Target: Tir chaperone protein (CesT) family protein, from Verrucomicrobiaceae: MNFISPPSTSLREALAVFCDEVGLSVPEPKPNGVYALWLEDHELRFSLQKNAQVILLGVIGRVDDLVARRQTSSQHLLTSCLTLHAARFSKLSGEEILSLEPETDELILWRSLAEQDLSIPTFLQAAEALVNELEFWKNWLTQS

Starting binder, a minibinder of 86 residues: SDEDEVEVRVERIDDEDEDEVELDDGLLRIRIGGFEFTFRLRPDMPLKRLEHFLKGMLVILAYLDGDPKEALKALEKVREILEKYR

Predicted starting complex, target first:
């Protein structure tokens, strides 16, 4: 067996490359280990979980704000989102998962990347895909 | 809906009937908090992605119902079903 060290990338290193490409400084992580930053109008969060999964998360919006903007109910809003998400998932068109953060009432998208698979190319691809999916959902949800 | 191979339905049911998760002939049916969700599983669907998708859906349904304990029960049942489904 050759002793070629496998390429390894920490979340901080991968995030630094991403931030450099989009013209941002790498934020300091919060005490809980979460990196939070804003890319344009998108709030993004990155973390390494105890199960060795890197989580990439984007905030679509607060449920209260979306309900008010669309002049609808949370039931109608969220069931519509579930229906659309299920339809898009059935086509296996992306890895991002629609969910909700109950403590903050945020509708979110997230995806995971196993730490063992973390590299500059895999992280950049995942971050770009997340931003693209955030743009899709925000556009769909903010249409009158 | 269109003629996609996956039938997806989320319906309000006006009922406090027991929560239920069943898989029959590839059709997954989840009833929780007065909602019924149906989803046809593809044979080639990656199980890890399906688990993540169902987890996200259940969090949202539990939020609508206001009872997170029911979502936890449903997640355990979904996990058991997925472990048998290959």
């Amino acid at each position: 067996m050759n002793f070629i060290s496998p390429p390894s990338t920490s979340l901080r290193e991968a995030l630094a490359v991403f931030c450099d490409e989009v013209g941002l400084s790498v934020p300091e992580p919060k005490p809980n280990g979460v990196y939070a930053l804003w890319l344009e109008d998108h709030e993004l969060r990155f973390s390494l979980q105890k199960n060795a999964q890197v989580i990439l998360l984007g905030v679509i919006g607060r449920v209260d704000d979306l309900v008010a903007r669309r002049q609808t109910s949370s039931q109608h809003l969220l069931t519509s989102c579930l229906t659309l998400h299920a339809a898009r998932f059935s086509k296996l068109s992306g890895e991002e998962i629609l969910s909700l953060e109950p403590e903050t009432d945020e509708l979110i998208l997230w995806r995971s990347l196993a730490e063992q698979d973390l590299s500059i190319p895999t992280f950049l691809q995942a971050a770009e895909a997340l931003v693209n999916e955030l743009e899709f959902w925000k556009n769909w949800l903010t249409q009158s | 809906s269109d003629e996609d191979e996956v039938e997806v339905r989320v319906e309000r049911i006006d009922d406090e009937d027991e929560d239920e998760v069943e898989l029959d002939d590839g059709l997954l049916r989840i009833r929780i908090g007065g909602f019924e969700f149906t989803f046809r599983l593809r044979p080639d669907m990656p199980l890890k992605r399906l688990e993540h998708f169902l987890k996200g859906m259940l969090v949202i349904l539990a939020y609508l119902d206001g009872d997170p304990k029911e979502a936890l029960k449903a997640l355990e049942k979904v996990r058991e079903i997925l472990e048998k489904y290959r």

All structures and binding outcomes below were computed, and none was measured.

## Design 1: Val10Arg, Arg49Lys, Ile60Tyr

When Val10Arg (strand 1), Arg49Lys and Ile60Tyr (both helix 1) were modeled together, the complex with the target was predicted to be strongly destabilized relative to the starting design. That design had Val10 against target Thr79, Arg49 beside Phe89 and Glu95 with a hydrogen bond to the backbone of Gly94, and Ile60 among Leu78, Leu82, Leu98 and Ser99. The new side chains could not be placed reliably. One possible reason is that Tyr60 was too bulky and polar for a leucine-rich site, but the three mutations were not separated. The starting design remained the running best.

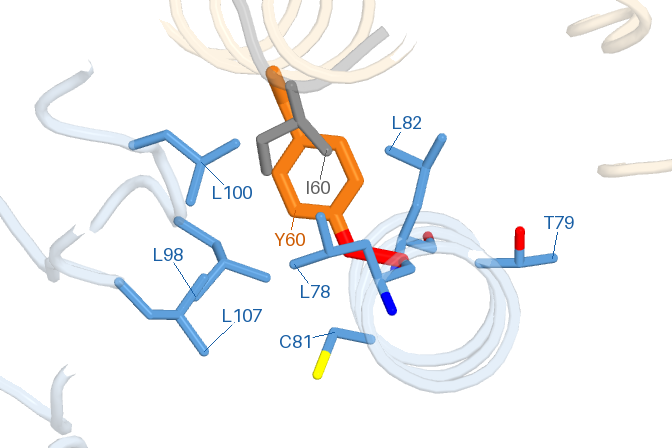
Close-up of Ile60Tyr, with the old side chain in gray, the new one in orange and target residues, including Leu78, Leu82 and Leu98, in blue. Only one of the repeated predictions is pictured each time, with dashes for its possible hydrogen bonds; the text counts only contacts that most of the models share.

## Design 2: Val59Ser

The model said Val59Ser, in helix 1, would leave the interface with the target about as strong as in the running best. Val59 had rested on target Leu100. Ser59 instead made a hydrogen bond to the backbone of Leu100, and the neighboring Tyr63 picked up contact with Val63. A plausible reading is that the small polar side chain exchanged greasy contact for a hydrogen bond at little net cost. The mutation was not carried forward.

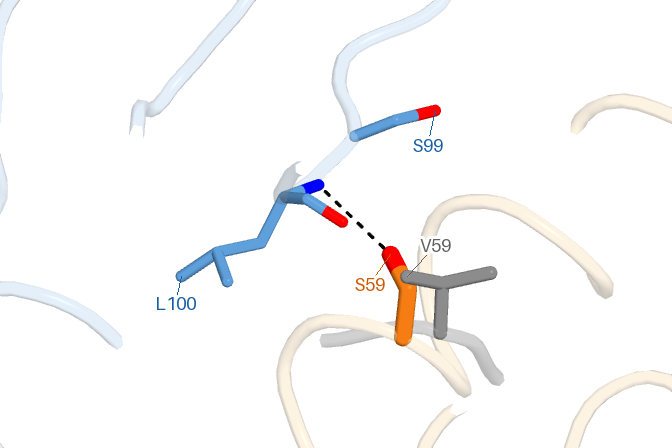
Close-up of Val59Ser near target residues Ser99 and Leu100.

## Design 3: Arg49Tyr, His52Tyr, Val59Ala

For binding to the target, Arg49Tyr, His52Tyr and Val59Ala, all in helix 1, were together predicted to be inconsequential. Tyr49 kept Arg49's contacts with target Phe89 and Glu95 but lost the hydrogen bond to the Gly94 backbone. Tyr52 stayed against Ile97 and Trp110, as His52 had, while Ala59 only grazed Ser99 and Leu100. Aromatic side chains can plausibly stack on this surface, which may have offset the lost hydrogen bond. The running best was still the starting design.

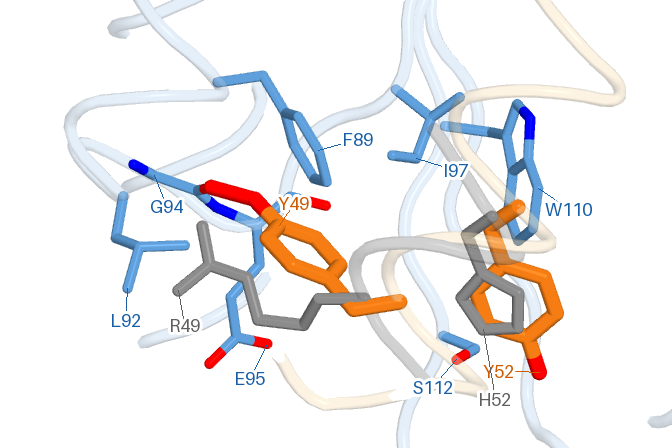
Close-up of Arg49Tyr and His52Tyr, with target residues including Phe89, Glu95, Ile97 and Trp110.

## Design 4: Phe35Tyr, His52Phe, Ile60Lys

The predicted change in binding for Phe35Tyr (strand 4), His52Phe and Ile60Lys (both helix 1) was a large decrease. In the running best, Phe35 touched target Gln75 and Thr79, His52 lay on Ile97 and Trp110, and Ile60 sat among Leu78, Leu82, Leu98 and Ser99. None of the replacements settled into a trustworthy position. The likeliest culprit on chemical grounds is Lys60, which brings a charge to a largely greasy site, though no variant isolated it. The running best did not change.

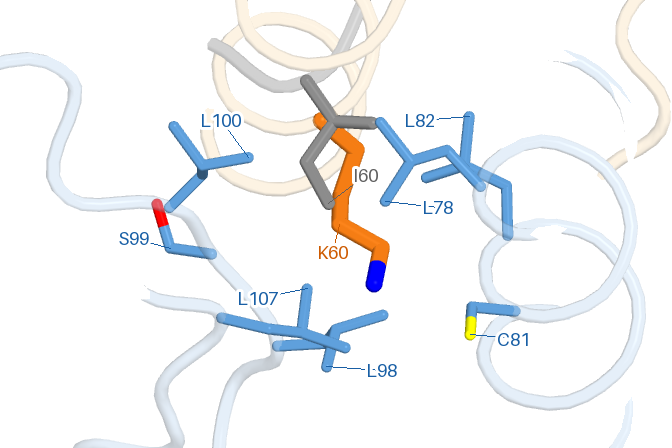
Close-up of Ile60Lys, laid onto the earlier design's pose, near target residues including Leu78, Leu82 and Leu98.

## Design 5: Arg29Thr, Met57Gln, Val59Ser

Arg29Thr (strand 3), Met57Gln and Val59Ser (both helix 1) seemed, by prediction, to help binding, and the trio became the new running best. Met57 had touched only target Leu82. Gln57 kept that contact, added His85, and made hydrogen bonds to His85 and to the Leu82 backbone. Ser59 again bonded to the Leu100 backbone, and position 29 had no steady target contact before or after. Since Val59Ser alone had changed little, the polar reach of Gln57 is a reasonable explanation, but Arg29Thr was not tested separately.

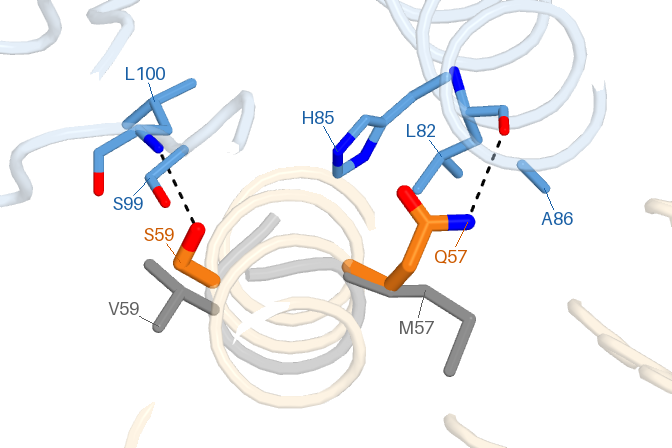
Close-up of Met57Gln and Val59Ser, with target residues including Leu82, His85 and Leu100.

## Design 6: His52Lys

The expected effect on affinity of His52Lys, in helix 1, was beneficial, and the mutation joined the running best. His52 had lain against target Ile97 and Trp110. Lys52 held both contacts and added a hydrogen bond to Ser112. The likely reason is that lysine's long chain can cover greasy neighbors while its charged end meets a polar partner. As the only mutation in this design, it can take the credit for the predicted gain.

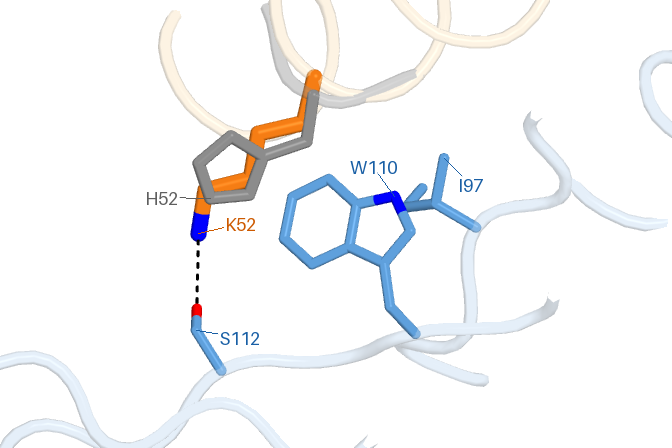
Close-up of His52Lys near target residues Ile97, Trp110 and Ser112.

## Design 7: Asp4Asn, Leu50Val, Lys73Arg

When Asp4Asn (an N-terminal loop), Leu50Val (helix 1) and Lys73Arg (helix 2) were modeled, the complex with the target was predicted to be stabilized, and all three were carried forward. Val50 kept Leu50's contact with target Phe89 despite being smaller. Positions 4 and 73 had no steady target contact in either version. Nearby, Met45 moved from Phe89 to Leu92, and Arg49 gave up a hydrogen bond to the Leu92 backbone. These mixed shifts do not explain the gain, nor show which mutation produced it.

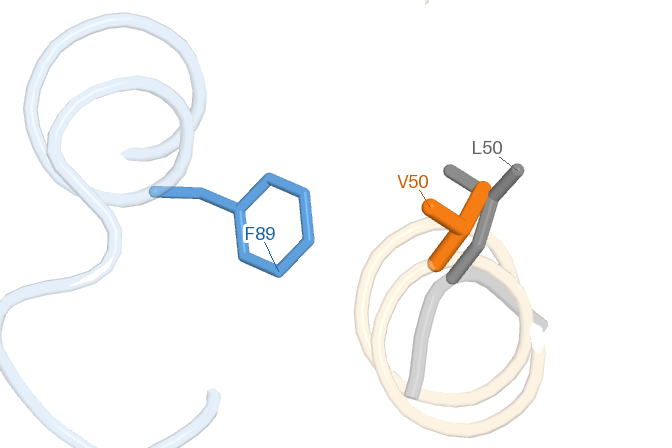
Close-up of Leu50Val near target Phe89.

## Design 8: Val10Pro, Phe37Gln, Asp44Asn

The model said Val10Pro (strand 1), Phe37Gln (strand 4) and Asp44Asn (a loop) would greatly weaken the interface with the target. Val10 had touched target Thr79 and Leu82, but Pro10 touched nothing steadily. Phe37 had rested on Ala86, whereas Gln37 barely met Leu82. Contacts from Val8 to Ala86 and from Phe39 to Phe89 also vanished. Proline tends to disrupt strands, which may have contributed, but the three mutations came together. The running best stood.

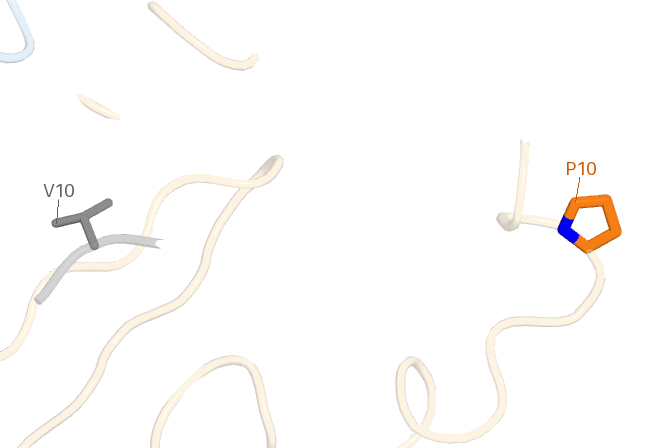
Close-up of Val10Pro, with the old binder laid onto the new pose and no target residue close enough to be drawn.

## Design 9: Glu3Pro, Val10Leu, Ile32Val

For binding to the target, Glu3Pro (N-terminal loop), Val10Leu (strand 1) and Ile32Val (strand 3) were predicted to make no real difference. Leu10 met target Thr79 and Leu82, just as Val10 had. Positions 3 and 32 had no steady contact with the target before or after. Both residues at position 10 are greasy, which probably explains why the contacts survived. The running best was kept.

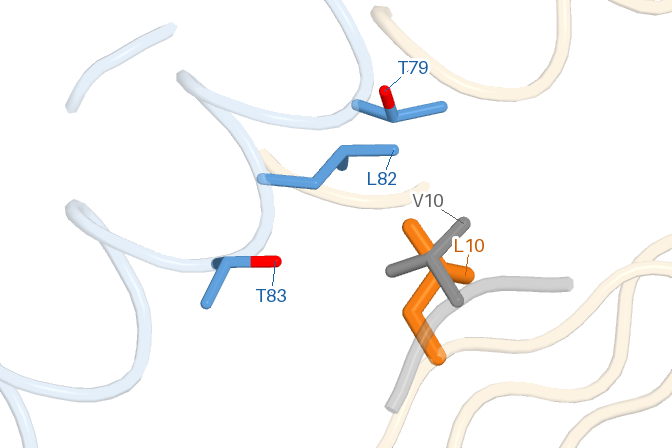
Close-up of Val10Leu near target residues Thr79, Leu82 and Thr83.

## Design 10: Glu3Pro, Glu20Leu, Met45Ala

The predicted change in binding for Glu3Pro, Glu20Leu and Met45Ala, all in loops, was essentially none. Ala45 was too short to keep Met45's contacts with target Ser90 and Leu92. Val10 lost Thr79 and Leu82, and Phe35 lost Gln75. In partial exchange, Asp2 formed a hydrogen bond to Ser93, Val6 reached Phe89, and the backbone of Val8 bonded to Ser90. Those gains may have balanced the losses. Nothing was carried forward.

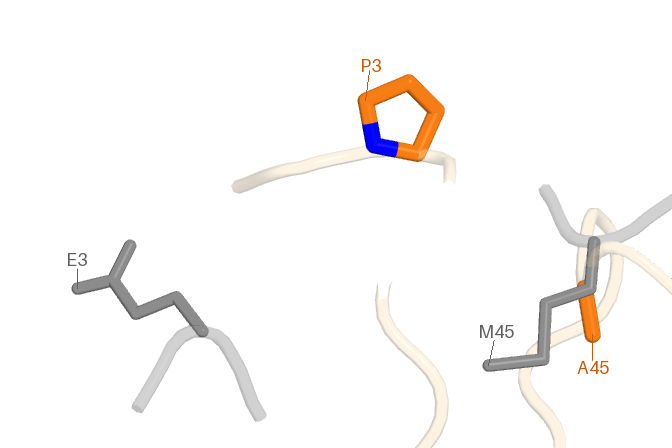
Close-up of Met45Ala and Glu3Pro, with the old binder laid onto the new pose and no target residue close enough to be drawn.

## Design 11: Phe37Glu, Ile60Glu, Leu64Ile

Phe37Glu (strand 4), Ile60Glu and Leu64Ile (both helix 1) seemed, by prediction, to hurt binding badly. The running best had Phe37 on target Ala86, Ile60 among Leu78, Leu82, Leu98 and Leu107, and Leu64 on Gln75 and Leu78. No reliable placement emerged for the replacements. Putting negative charges at two greasy contact positions is a likely cause, though the design cannot apportion blame. The running best was unchanged.

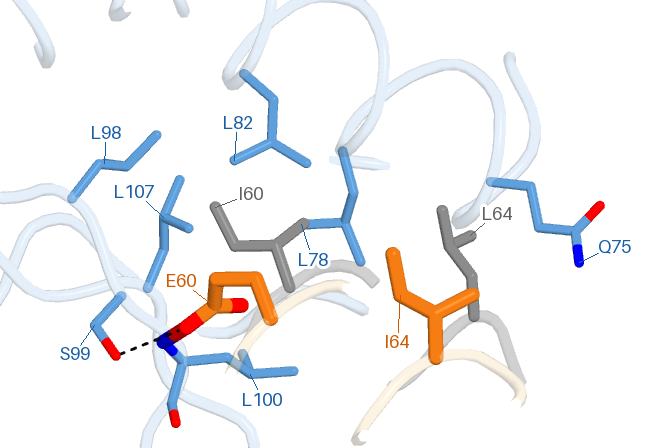
Close-up of Ile60Glu and Leu64Ile, with target residues including Gln75, Leu78, Leu82 and Leu98.

## Design 12: Arg9Glu, Asp65Ser, Leu72Arg

The expected effect on affinity of Arg9Glu (strand 1), Asp65Ser (helix 1) and Leu72Arg (helix 2) was beneficial, and the set became part of the running best. None of these positions had a steady target contact, either before or after. The contacts therefore do not explain the gain, and the three mutations were never separated.

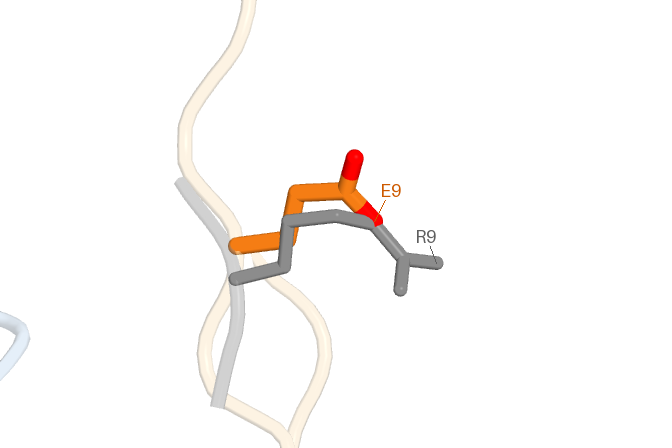
Close-up of Arg9Glu, with no target residue close enough to be drawn.

## Design 13: Glu3Pro, Val10Leu, Glu76Asp

When Glu3Pro (N-terminal loop), Val10Leu (strand 1) and Glu76Asp (helix 2) were modeled, the complex with the target was predicted to be about as stable as the running best. Leu10 again kept Val10's contacts with target Thr79 and Leu82. Positions 3 and 76 stayed clear of steady contact. Swapping one greasy side chain for another, and one acid for another, is mild chemistry, consistent with the result. The running best held.

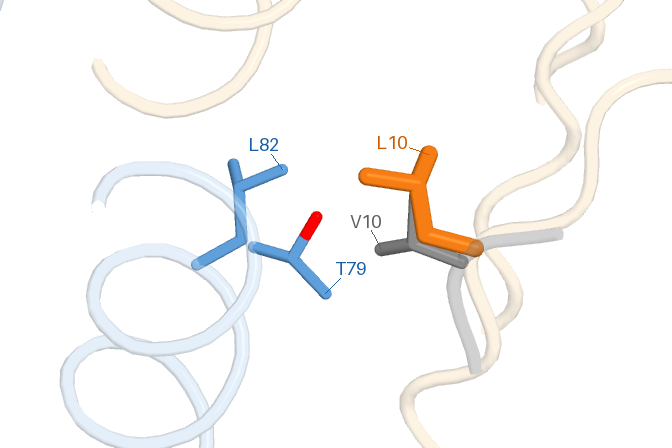
Close-up of Val10Leu near target residues Thr79 and Leu82.

## Design 14: Glu3Pro

The model said Glu3Pro, alone in the N-terminal loop, would leave the interface with the target essentially intact. Neither Glu3 nor Pro3 had a steady target contact, which probably accounts for the small effect. The mutation was not adopted.

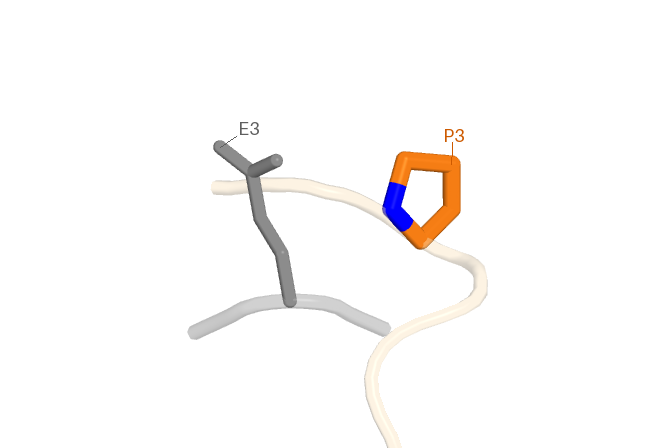
Close-up of Glu3Pro, with the old binder laid onto the new pose and no target residue close enough to be drawn.

## Design 15: Ser1Asn, Arg42Ser, Lys77Glu

For binding to the target, Ser1Asn (N-terminal loop), Arg42Ser (a loop) and Lys77Glu (helix 2) were together predicted to be harmful. Arg42 had made a hydrogen bond to the backbone of target Ser90, and Ser42 made no steady contact. Met45 also lost Leu92, while Val6 gained Lys91 and Arg49 gained Ser93. Serine's shorter side chain probably could not replace arginine's reach, though the other two mutations may have mattered. The running best remained.

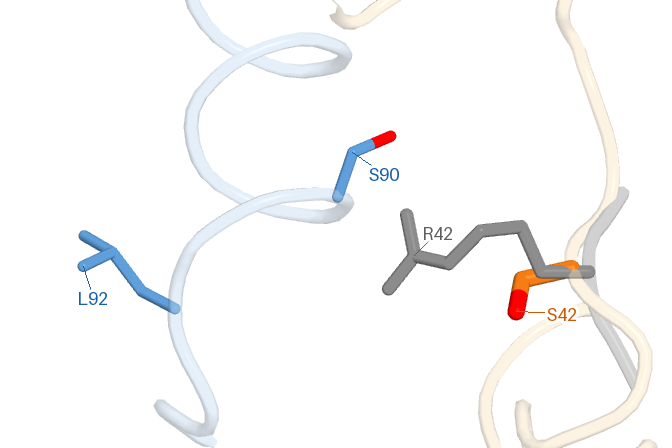
Close-up of Arg42Ser near target residues Ser90 and Leu92.

## Design 16: Phe37Tyr

The predicted change in binding for Phe37Tyr, in strand 4, was a decrease. Neither Phe37 in the running best nor Tyr37 touched the target steadily. Nearby, however, Phe39 lost target Ala86 and Met45 lost Leu92. The added hydroxyl may have disturbed these neighbors indirectly, but the contacts do not show how. The mutation was rejected.

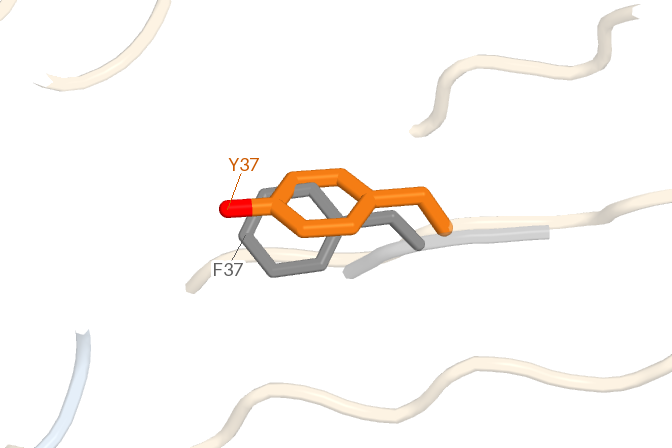
Close-up of Phe37Tyr, with no target residue close enough to be drawn.

The overall best was therefore Design 12, including everything carried forward before it, and it was predicted to bind far better than the starting design: SDENEVEVEVERIDDEDEDEVELDDGLLTIRIGGFEFTFRLRPDMPLKRVEKFLKGQLSILAYLSGDPKEARRALEKVREILEKYR

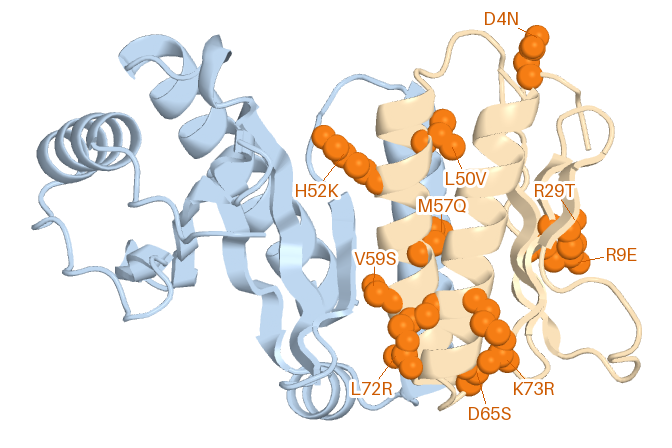
The whole final complex, with the target in pale blue, the binder in pale orange and side chains that differ from the start shown as orange spheres.

## What this target wants from a binder

The predictions favor a greasy helix 1 with polar groups at chosen points. Binder position 60 faces target Leu78, Leu82, Leu98 and Leu107 and appears to want isoleucine: designs with Tyr, Lys or Glu there all fared far worse, though always alongside other mutations. Position 52 favors lysine, which covers Ile97 and Trp110 while reaching Ser112, and this gain was isolated. Glutamine at 57 is promising for its bonds to His85 and the Leu82 backbone, but it was tested only in company. Position 59 tolerates serine.

In strand 1, position 10 accepts valine or leucine against Thr79 and Leu82, while designs with arginine or proline there did badly, again in combinations. Phenylalanine is the safest choice at 37, where Tyr alone was predicted to hurt and designs with Gln or Glu fared much worse. Arginine at 42 and 49 supplies hydrogen bonds to the target's backbone. Losing Arg42 coincided with a worse prediction, but Tyr49 was tolerated in one combination, so Arg49 looks useful rather than essential.

The main things to avoid are charge at position 60 and proline in strand 1. Changes away from the contacts can still matter, as Design 12 showed, but these predictions do not reveal why.